# Designing a minibinder against a DprA-like protein

The target is DprA-like DNA processing chain A from Mycobacterium virus Wildcat.

Target sequence: MRVLISGSRNWPSFRMVQNILNDAYWRAEEAGDLPLRVRHGNAPGADTCAAAWVRMAQRADWDVYNESFPAEWQHEGCTHPKGVRNGDWYCKAAGPLRNQRMLDHPGRIDEAHFFPAEDSRGTWDMWDRAEAAGIPCFNHGAER

Starting minibinder: MRITEDEAFAITRVLWGSGVDTREYLEERGFDLSDDDIDALENASSMSDMLVLVLEALEDYLD

Structure prediction before any mutation:
Amino acid sequence: MRVLISGSRNWPSFRMVQNILNDAYWRAEEAGDLPLRVRHGNAPGADTCAAAWVRMAQRADWDVYNESFPAEWQHEGCTHPKGVRNGDWYCKAAGPLRNQRMLDHPGRIDEAHFFPAEDSRGTWDMWDRAEAAGIPCFNHGAER
Amino acid sequence: MRITEDEAFAITRVLWGSGVDTREYLEERGFDLSDDDIDALENASSMSDMLVLVLEALEDYLD
């Protein structure tokens, strides 16, 4: 079973992410669909909670795998619009490009679970892409 | 004293995102950690690694 996790960089609740991933794990076990594979963008917030959960679950000998897709903020040969943060440049398209890579990477995504806060433009970009790809989407955070 | 996993995550965000002294910050909040736990936290290589270390180090304080 493969689940996608996306949410706010300021997502505050590890327990909400844990509850969703625990439920996905037990459903996969009951269906004979282990391992559970957790795909995420390795951003602060919800993605950090998912990555930590996978490591804790692996230490408990659960049959889970981490699938990490960090954005490439300073990729070589960048032709996209650039911003400046803390005195250094970054690719303004890095987030959306990473979100598309998460869908383009091999392996069917069975469910997508979302943890948006009020200013979660990147989370809603991921939602729109997942929905267009026909992935069942579930919102556990703020409404759009 | 008891804390939630969400409070452990809030602690992680402070320790990762600020220049506070790890031992001082945790001891001021009533946590009594070993030197090995403090050393592991100070050497965390990512925010998710630090969160795992905080959850493990504070296990006896979790609800």
């Amino acid at each position: 079973m493969r689940v996608l996790i996306s949410g706010s960089r300021n997502w505050p609740s590890f327990r909400m992410v844990q509850n969703i991933l625990n439920d996905a794990y037990w459903r996969a076990e009951e269906a004979g669909d282990l391992p559970l594979r957790v795909r995420h963008g390795n951003a602060p917030g919800a993605d950090t909670c998912a990555a930590a959960w996978v490591r804790m679950a692996q230490r408990a000998d659960w049959d889970v795998y981490n699938e990490s897709f960090p954005a490439e903020w300073q990729h070589e040969g960048c032709t996209h619009p650039k911003g400046v943060r803390n005195g250094d440049w970054y690719c303004k398209a890095a987030g959306p490009l990473r979100n598309q890579r998460m869908l383009d990477h091999p392996g069917r995504i069975d469910e997508a679970h979302f943890f948006p806060a009020e200013d979660s433009r990147g989370t809603w970009d991921m939602w729109d892409r997942a929905e267009a790809a026909g992935i069942p989407c579930f919102n556990h955070g703020a409404e759009r | 004293m008891r804390i939630t996993e969400d409070e452990a995550f809030a602690i992680t965000r402070v320790l990762w995102g600020s220049g506070v002294d790890t031992r001082e910050y945790l001891e001021e909040r009533g946590f009594d950690l070993s030197d090995d736990d403090i050393d592991a936290l100070e050497n965390a290589s990512s925010m998710s690694d630090m969160l795992v270390l905080v959850l493990e180090a504070l296990e006896d304080y979790l609800d």

All structures and binding outcomes here come from computer prediction, with nothing measured in a laboratory.

## Step 1

Would the binder hold the target less well after a swap of glutamate 5 to glutamine?

Result: No, it is predicted to bind about as well, and the starting design stays. Both side chains rest against target Phe14 from the binder's first helix, so that contact seems not to need a charge.

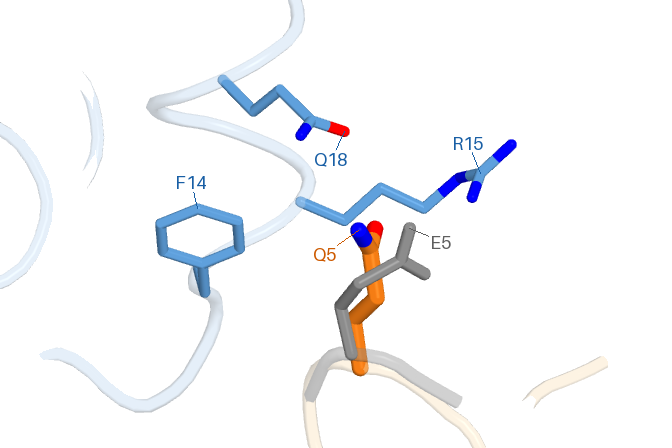
Glutamate 5 to glutamine, with the old side chain gray, the new one orange, and target Phe14, Arg15 and Gln18 blue. Throughout, dashed lines are the polar contacts of just the one model drawn; some don't hold up in repeat predictions, and the text doesn't count them.

## Step 2

Does swapping methionine 47 to glutamine and serine 48 to histidine make the binder stickier?

Result: No, it is predicted to be far less sticky. In the fourth helix, Gln47 gains a hydrogen bond to target Thr48 but loses methionine's contact with Pro44. His48 lies against target Thr48 and Ala51, whereas serine meets Ala51 and Ala52. This step alone cannot separate their effects.

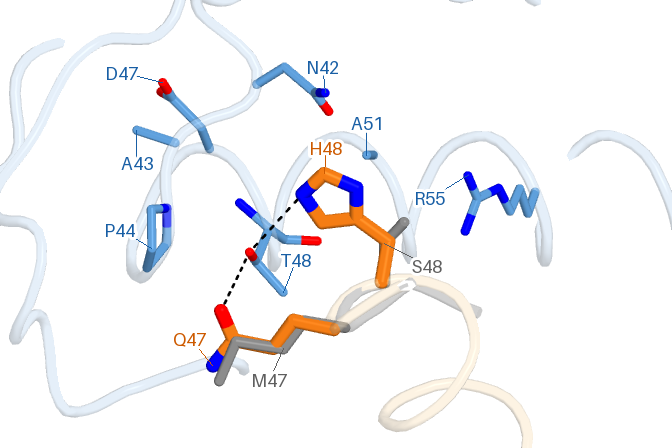
Methionine 47 to glutamine and serine 48 to histidine, near target Pro44, Thr48 and Ala51.

## Step 3

If built, would a variant swapping aspartate 6 to isoleucine and glutamate 56 to aspartate beat the best design so far?

Result: Probably not; predicted binding falls far short, with no reliable placement on the target. Binder Asp6, in the first helix, hydrogen-bonds to target Ser13 and the backbone of Phe14 and Arg15. Glu56, in the fourth, forms a salt bridge with target Arg59. Isoleucine's side chain cannot hydrogen-bond and aspartate has less reach than glutamate, so either swap could be responsible.

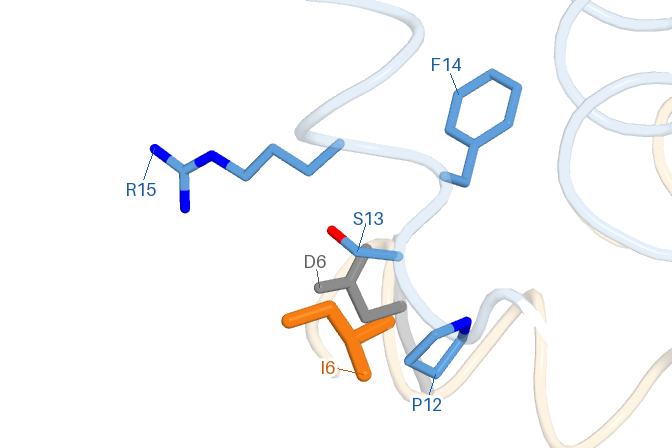
Aspartate 6 to isoleucine, overlaid on the earlier pose beside target Ser13, Phe14 and Arg15.

## Step 4

Is phenylalanine 9 to isoleucine a neutral swap for binding?

Result: No, it is predicted to be highly detrimental. From the first helix, Phe9 nestles among target Pro12, Phe14, Gly45 and Cys49. The variant's position is uncertain, perhaps because a smaller, branched side chain cannot cover the same surface.

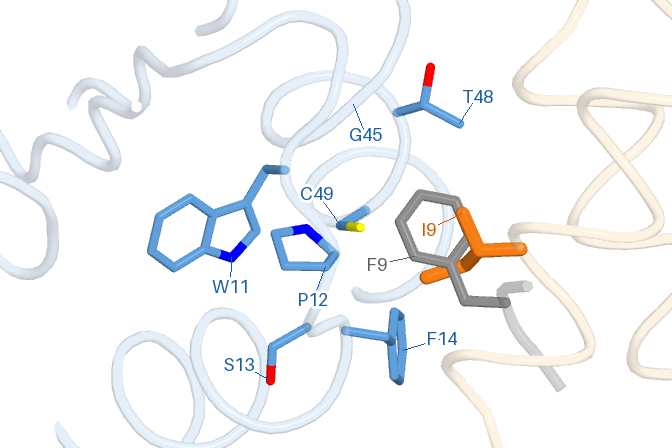
Phenylalanine 9 to isoleucine, among target Pro12, Phe14, Gly45 and Cys49.

## Step 5

Is binding preserved after swapping phenylalanine 9 to asparagine and valine 52 to glycine?

Result: No, predicted binding is greatly reduced, and no dependable complex emerges. The binder loses both the Phe9 ring and the fourth-helix valine that meets target Ala52, Arg55 and Met56. Either loss of nonpolar surface could matter, and glycine may also loosen the helix.

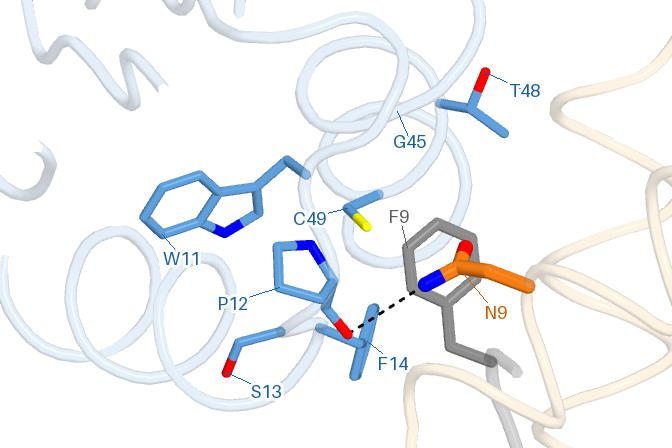
Phenylalanine 9 to asparagine, with target Pro12, Phe14, Gly45 and Cys49.

## Step 6

Would the leucine 55 to glutamate variant bind less well than the best design so far?

Result: Yes, far less well by prediction, with no clear docking position. Leu55, in the fourth helix, sits against target Phe14 and Met56. A charged group probably suits these oily neighbors poorly.

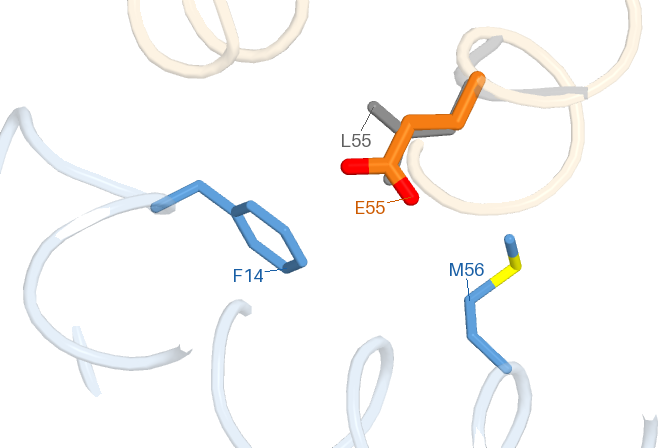
Leucine 55 to glutamate, overlaid on the earlier pose beside target Phe14 and Met56.

## Step 7

Does leucine 51 to methionine make the binder stickier?

Result: No, it is modelled as about equally sticky, so leucine stays. Both residues reach target Phe14 and Ala52 from the fourth helix, although in the variant binder Leu55 loses touch with Phe14. Another nonpolar side chain of similar size appears acceptable here.

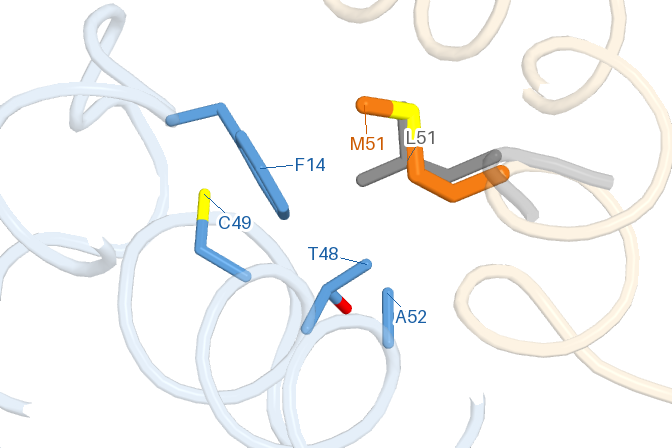
Leucine 51 to methionine, near target Phe14 and Ala52.

## Step 8

Assuming the phenylalanine 9 to leucine variant were built, would it outdo the best design so far?

Result: Probably not; its predicted binding falls short. Leu9 keeps target Pro12 and Cys49 but gives up Phe14 and Gly45. A new contact between binder Arg13 and target Asn10 apparently fails to make up for the missing ring.

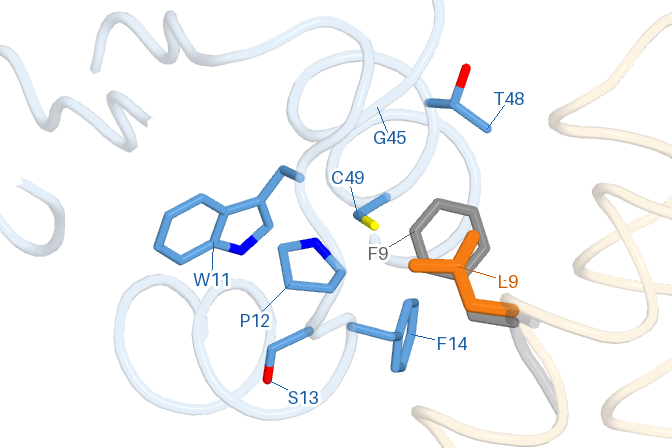
Phenylalanine 9 to leucine, among target Pro12, Phe14, Gly45 and Cys49.

## Step 9

Is arginine 13 to methionine neutral as far as binding goes?

Result: No, the computed effect is very harmful, and the binder cannot be placed with confidence. Arg13, in the first helix, only grazes target Trp11 and Pro12. Such faint contacts do not explain so large a loss.

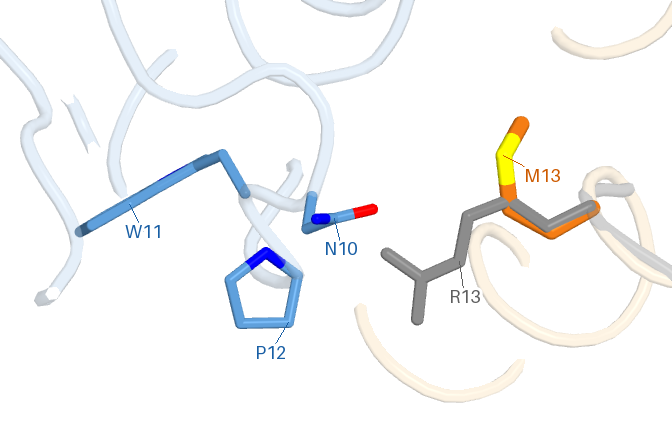
Arginine 13 to methionine, overlaid on the earlier pose near target Asn10, Trp11 and Pro12.

## Step 10

Is binding preserved in the aspartate 6 to glutamine variant?

Result: No, it is predicted to drop sharply, leaving the bound arrangement unclear. Glutamine can hydrogen-bond, but it is longer and uncharged. Aspartate's compact carboxylate probably fits better against target Ser13 and the backbone of Phe14 and Arg15, where a helix begins and negative charge is generally welcome.

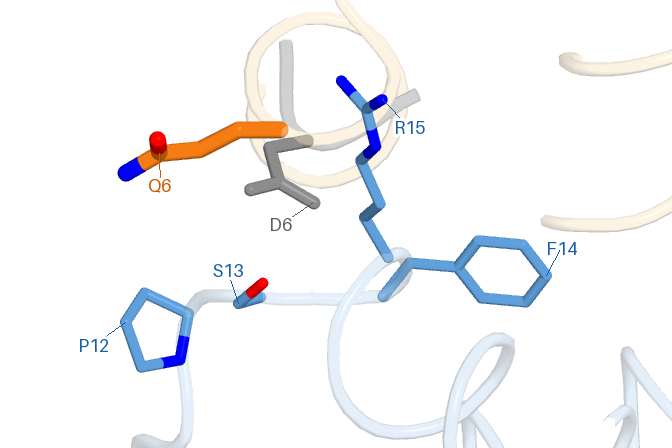
Aspartate 6 to glutamine, overlaid on the earlier pose beside target Ser13, Phe14 and Arg15.

## Step 11

Would methionine 47 to glutamine, on its own, weaken binding?

Result: No, predicted binding improves, and this becomes the best design so far. Gln47 retains the packing against target Pro44 and Thr48 and adds hydrogen bonds to Thr48 and the Gly45 backbone, a likely source of the gain. Binder Ser48 trades its contacts with target Ala51 and Ala52 for a hydrogen bond to Asn42, while binder Leu51 picks up target Thr48. The loss in step 2 therefore points to His48, which may be too bulky.

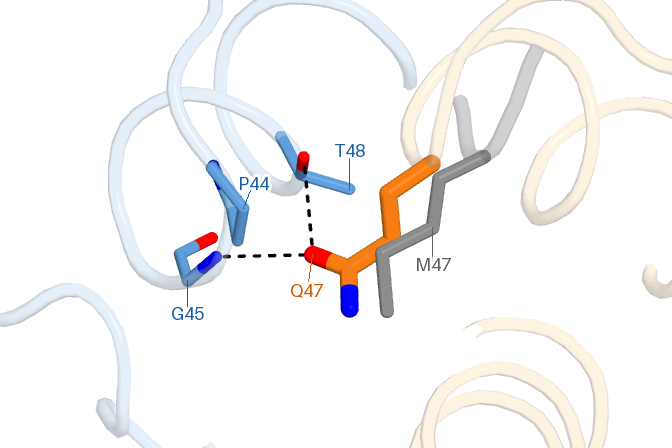
Methionine 47 to glutamine, beside target Pro44, Gly45 and Thr48.

## Step 12

With Gln47 in place, does leucine 51 to histidine make the binder stickier?

Result: No, it is expected to be much less sticky, and no trustworthy pose appears. Leu51 fits among target Phe14, Thr48 and Ala52. This mostly nonpolar spot accepts methionine but seems unsuited to a rigid, polar ring.

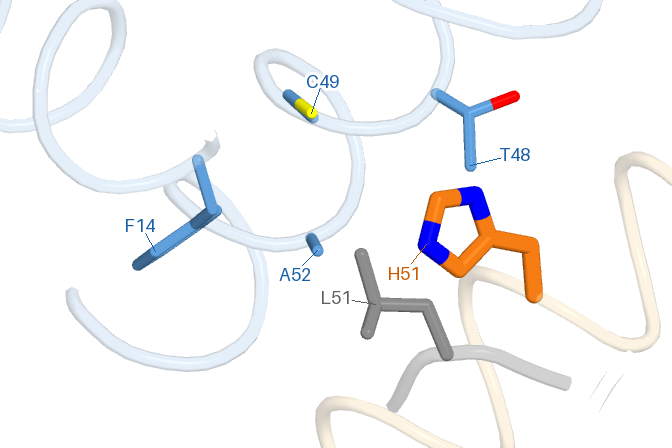
Leucine 51 to histidine, among target Phe14, Thr48 and Ala52.

## Step 13

If the leucine 55 to phenylalanine variant were made, would it beat the best design so far?

Result: Most likely, yes; it is predicted to bind better, and Phe55 is carried forward with Gln47. In the Gln47 design, Leu55 merely brushes target Met56, whereas Phe55 presses against both Met56 and Phe14. The larger ring plausibly fills a gap over this hydrophobic patch.

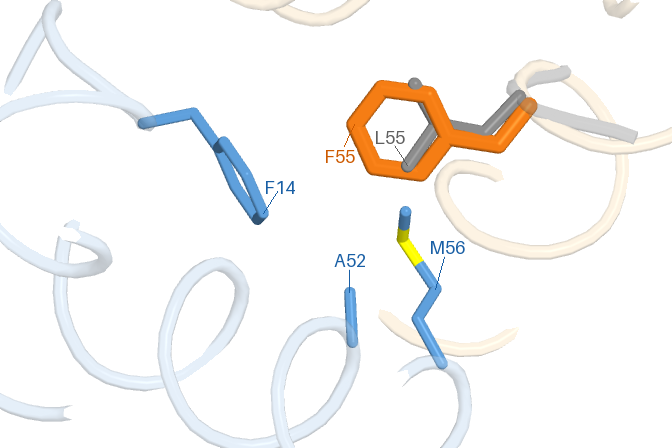
Leucine 55 to phenylalanine, near target Phe14, Ala52 and Met56.

## Step 14

Is aspartate 6 to phenylalanine a neutral swap?

Result: No, it is severely detrimental in the prediction, which yields no convincing complex. An aromatic ring cannot replace aspartate's hydrogen bonds to target Ser13 and the adjoining backbone, and it may also crowd them.

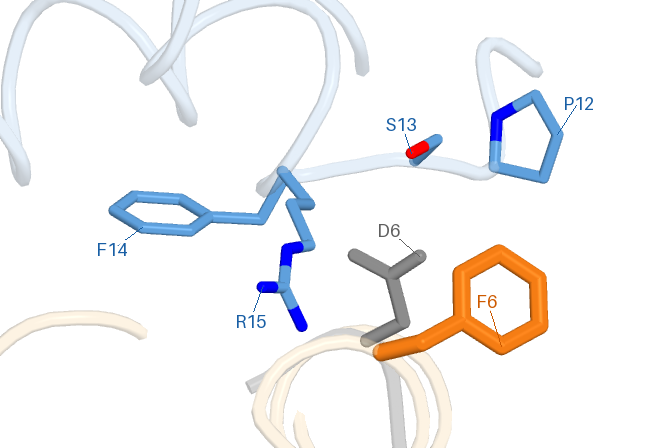
Aspartate 6 to phenylalanine, overlaid on the earlier pose beside target Ser13, Phe14 and Arg15.

## Step 15

Is binding preserved after swapping glutamate 5 to aspartate and arginine 13 to lysine?

Result: No, modelled binding is reduced. In the best design so far, Glu5 touches target Phe14 and hydrogen-bonds to Gln18. Asp5 keeps the Phe14 contact but exchanges that bond for a salt bridge with target Arg15. Lys13, like arginine, skims target Trp11 and Pro12, but it misses Asn10. Either swap could account for the decline.

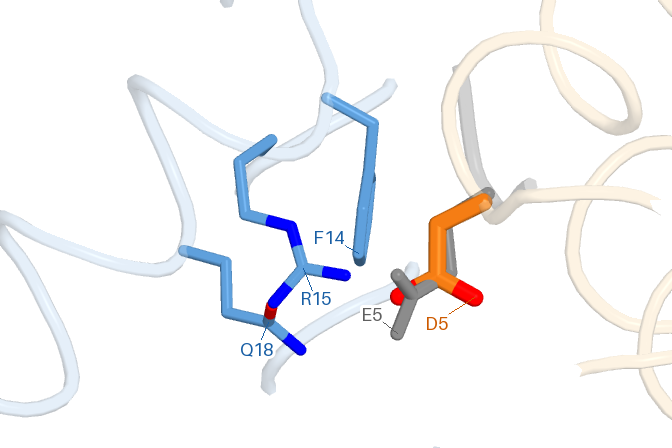
Glutamate 5 to aspartate, with target Phe14, Arg15 and Gln18.

## Step 16

Would a variant swapping leucine 41 to isoleucine and aspartate 60 to glutamate bind less well than the best design so far?

Result: No, it is predicted to bind better, and both swaps are kept. Neither position 41, in the third helix, nor position 60, in the fourth, touches the target consistently before or after. Their contacts do not explain the gain, and neither swap can be credited alone.

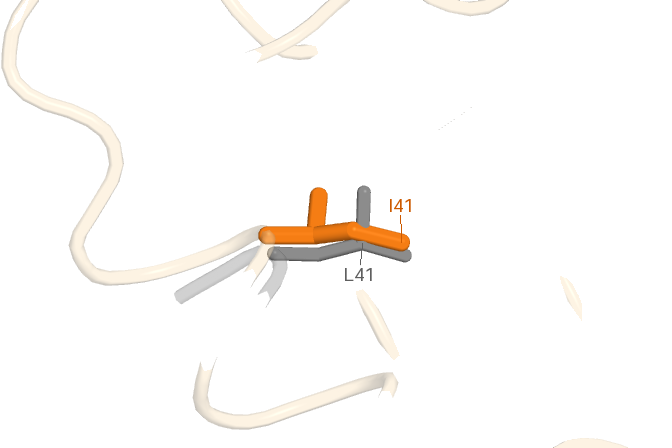
Leucine 41 to isoleucine, with no target residue near enough to draw.

## Step 17

Does swapping arginine 13 to glutamate and leucine 51 to proline make the binder stickier?

Result: No, it is predicted to be far less sticky, with its placement unresolved. In the best design so far, Arg13 hydrogen-bonds to the backbone of target Asn10 and leans on Pro12, while Leu51 meets target Phe14, Thr48 and Ala52. Glutamate reverses a charge and proline tends to break helices, so either could do the damage.

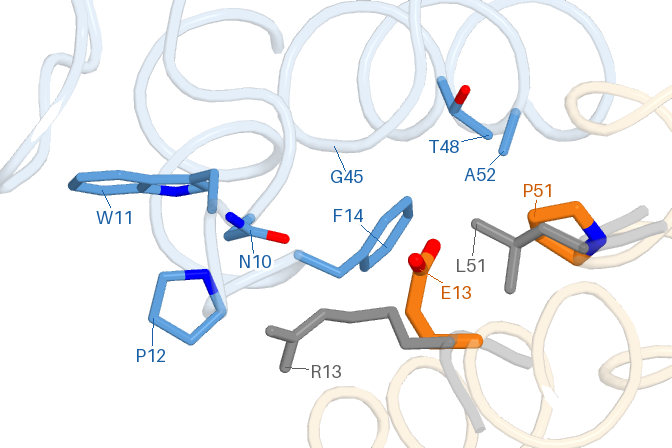
Arginine 13 to glutamate and leucine 51 to proline, with target Asn10, Pro12, Phe14, Thr48 and Ala52.

## The best design overall

The best design carries leucine 41 to isoleucine, methionine 47 to glutamine, leucine 55 to phenylalanine and aspartate 60 to glutamate. It is predicted to bind far better than the starting design, through a confidently modelled interface.

Final sequence: MRITEDEAFAITRVLWGSGVDTREYLEERGFDLSDDDIDAIENASSQSDMLVLVFEALEEYLD

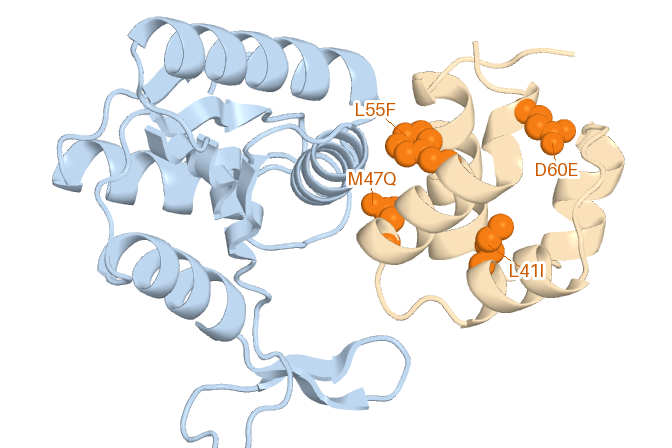
The final complex, with the target pale blue, the binder pale orange and the changed side chains as orange spheres.

## What this target wants from a binder

The predictions favor hydrophobic side chains gathered around target Phe14 by the binder's first and fourth helices. Phenylalanine does better than leucine at binder positions 9 and 55, and position 51 takes leucine or methionine. Smaller side chains at 9, histidine at 51 and glutamate at 55 are disfavored.

Around that core, the predictions favor well-placed polar groups: aspartate at 6 for target Ser13 and the neighboring backbone, glutamine at 47 for target Gly45 and Thr48, and arginine at 13 beside target Asn10 and Pro12. Every replacement tried for Asp6 is best avoided, as is methionine at 13, and the small serine at 48 is preferred to histidine.

Binder Val52, against target Ala52 and Arg55, and Glu56, paired with target Arg59, look worth keeping, though neither is tested alone. Glu5 reaches target Phe14 and Gln18, and glutamine does about as well there in the starting design. Away from the interface, the predictions favor Ile41 and Glu60 as a pair, for reasons their contacts do not reveal.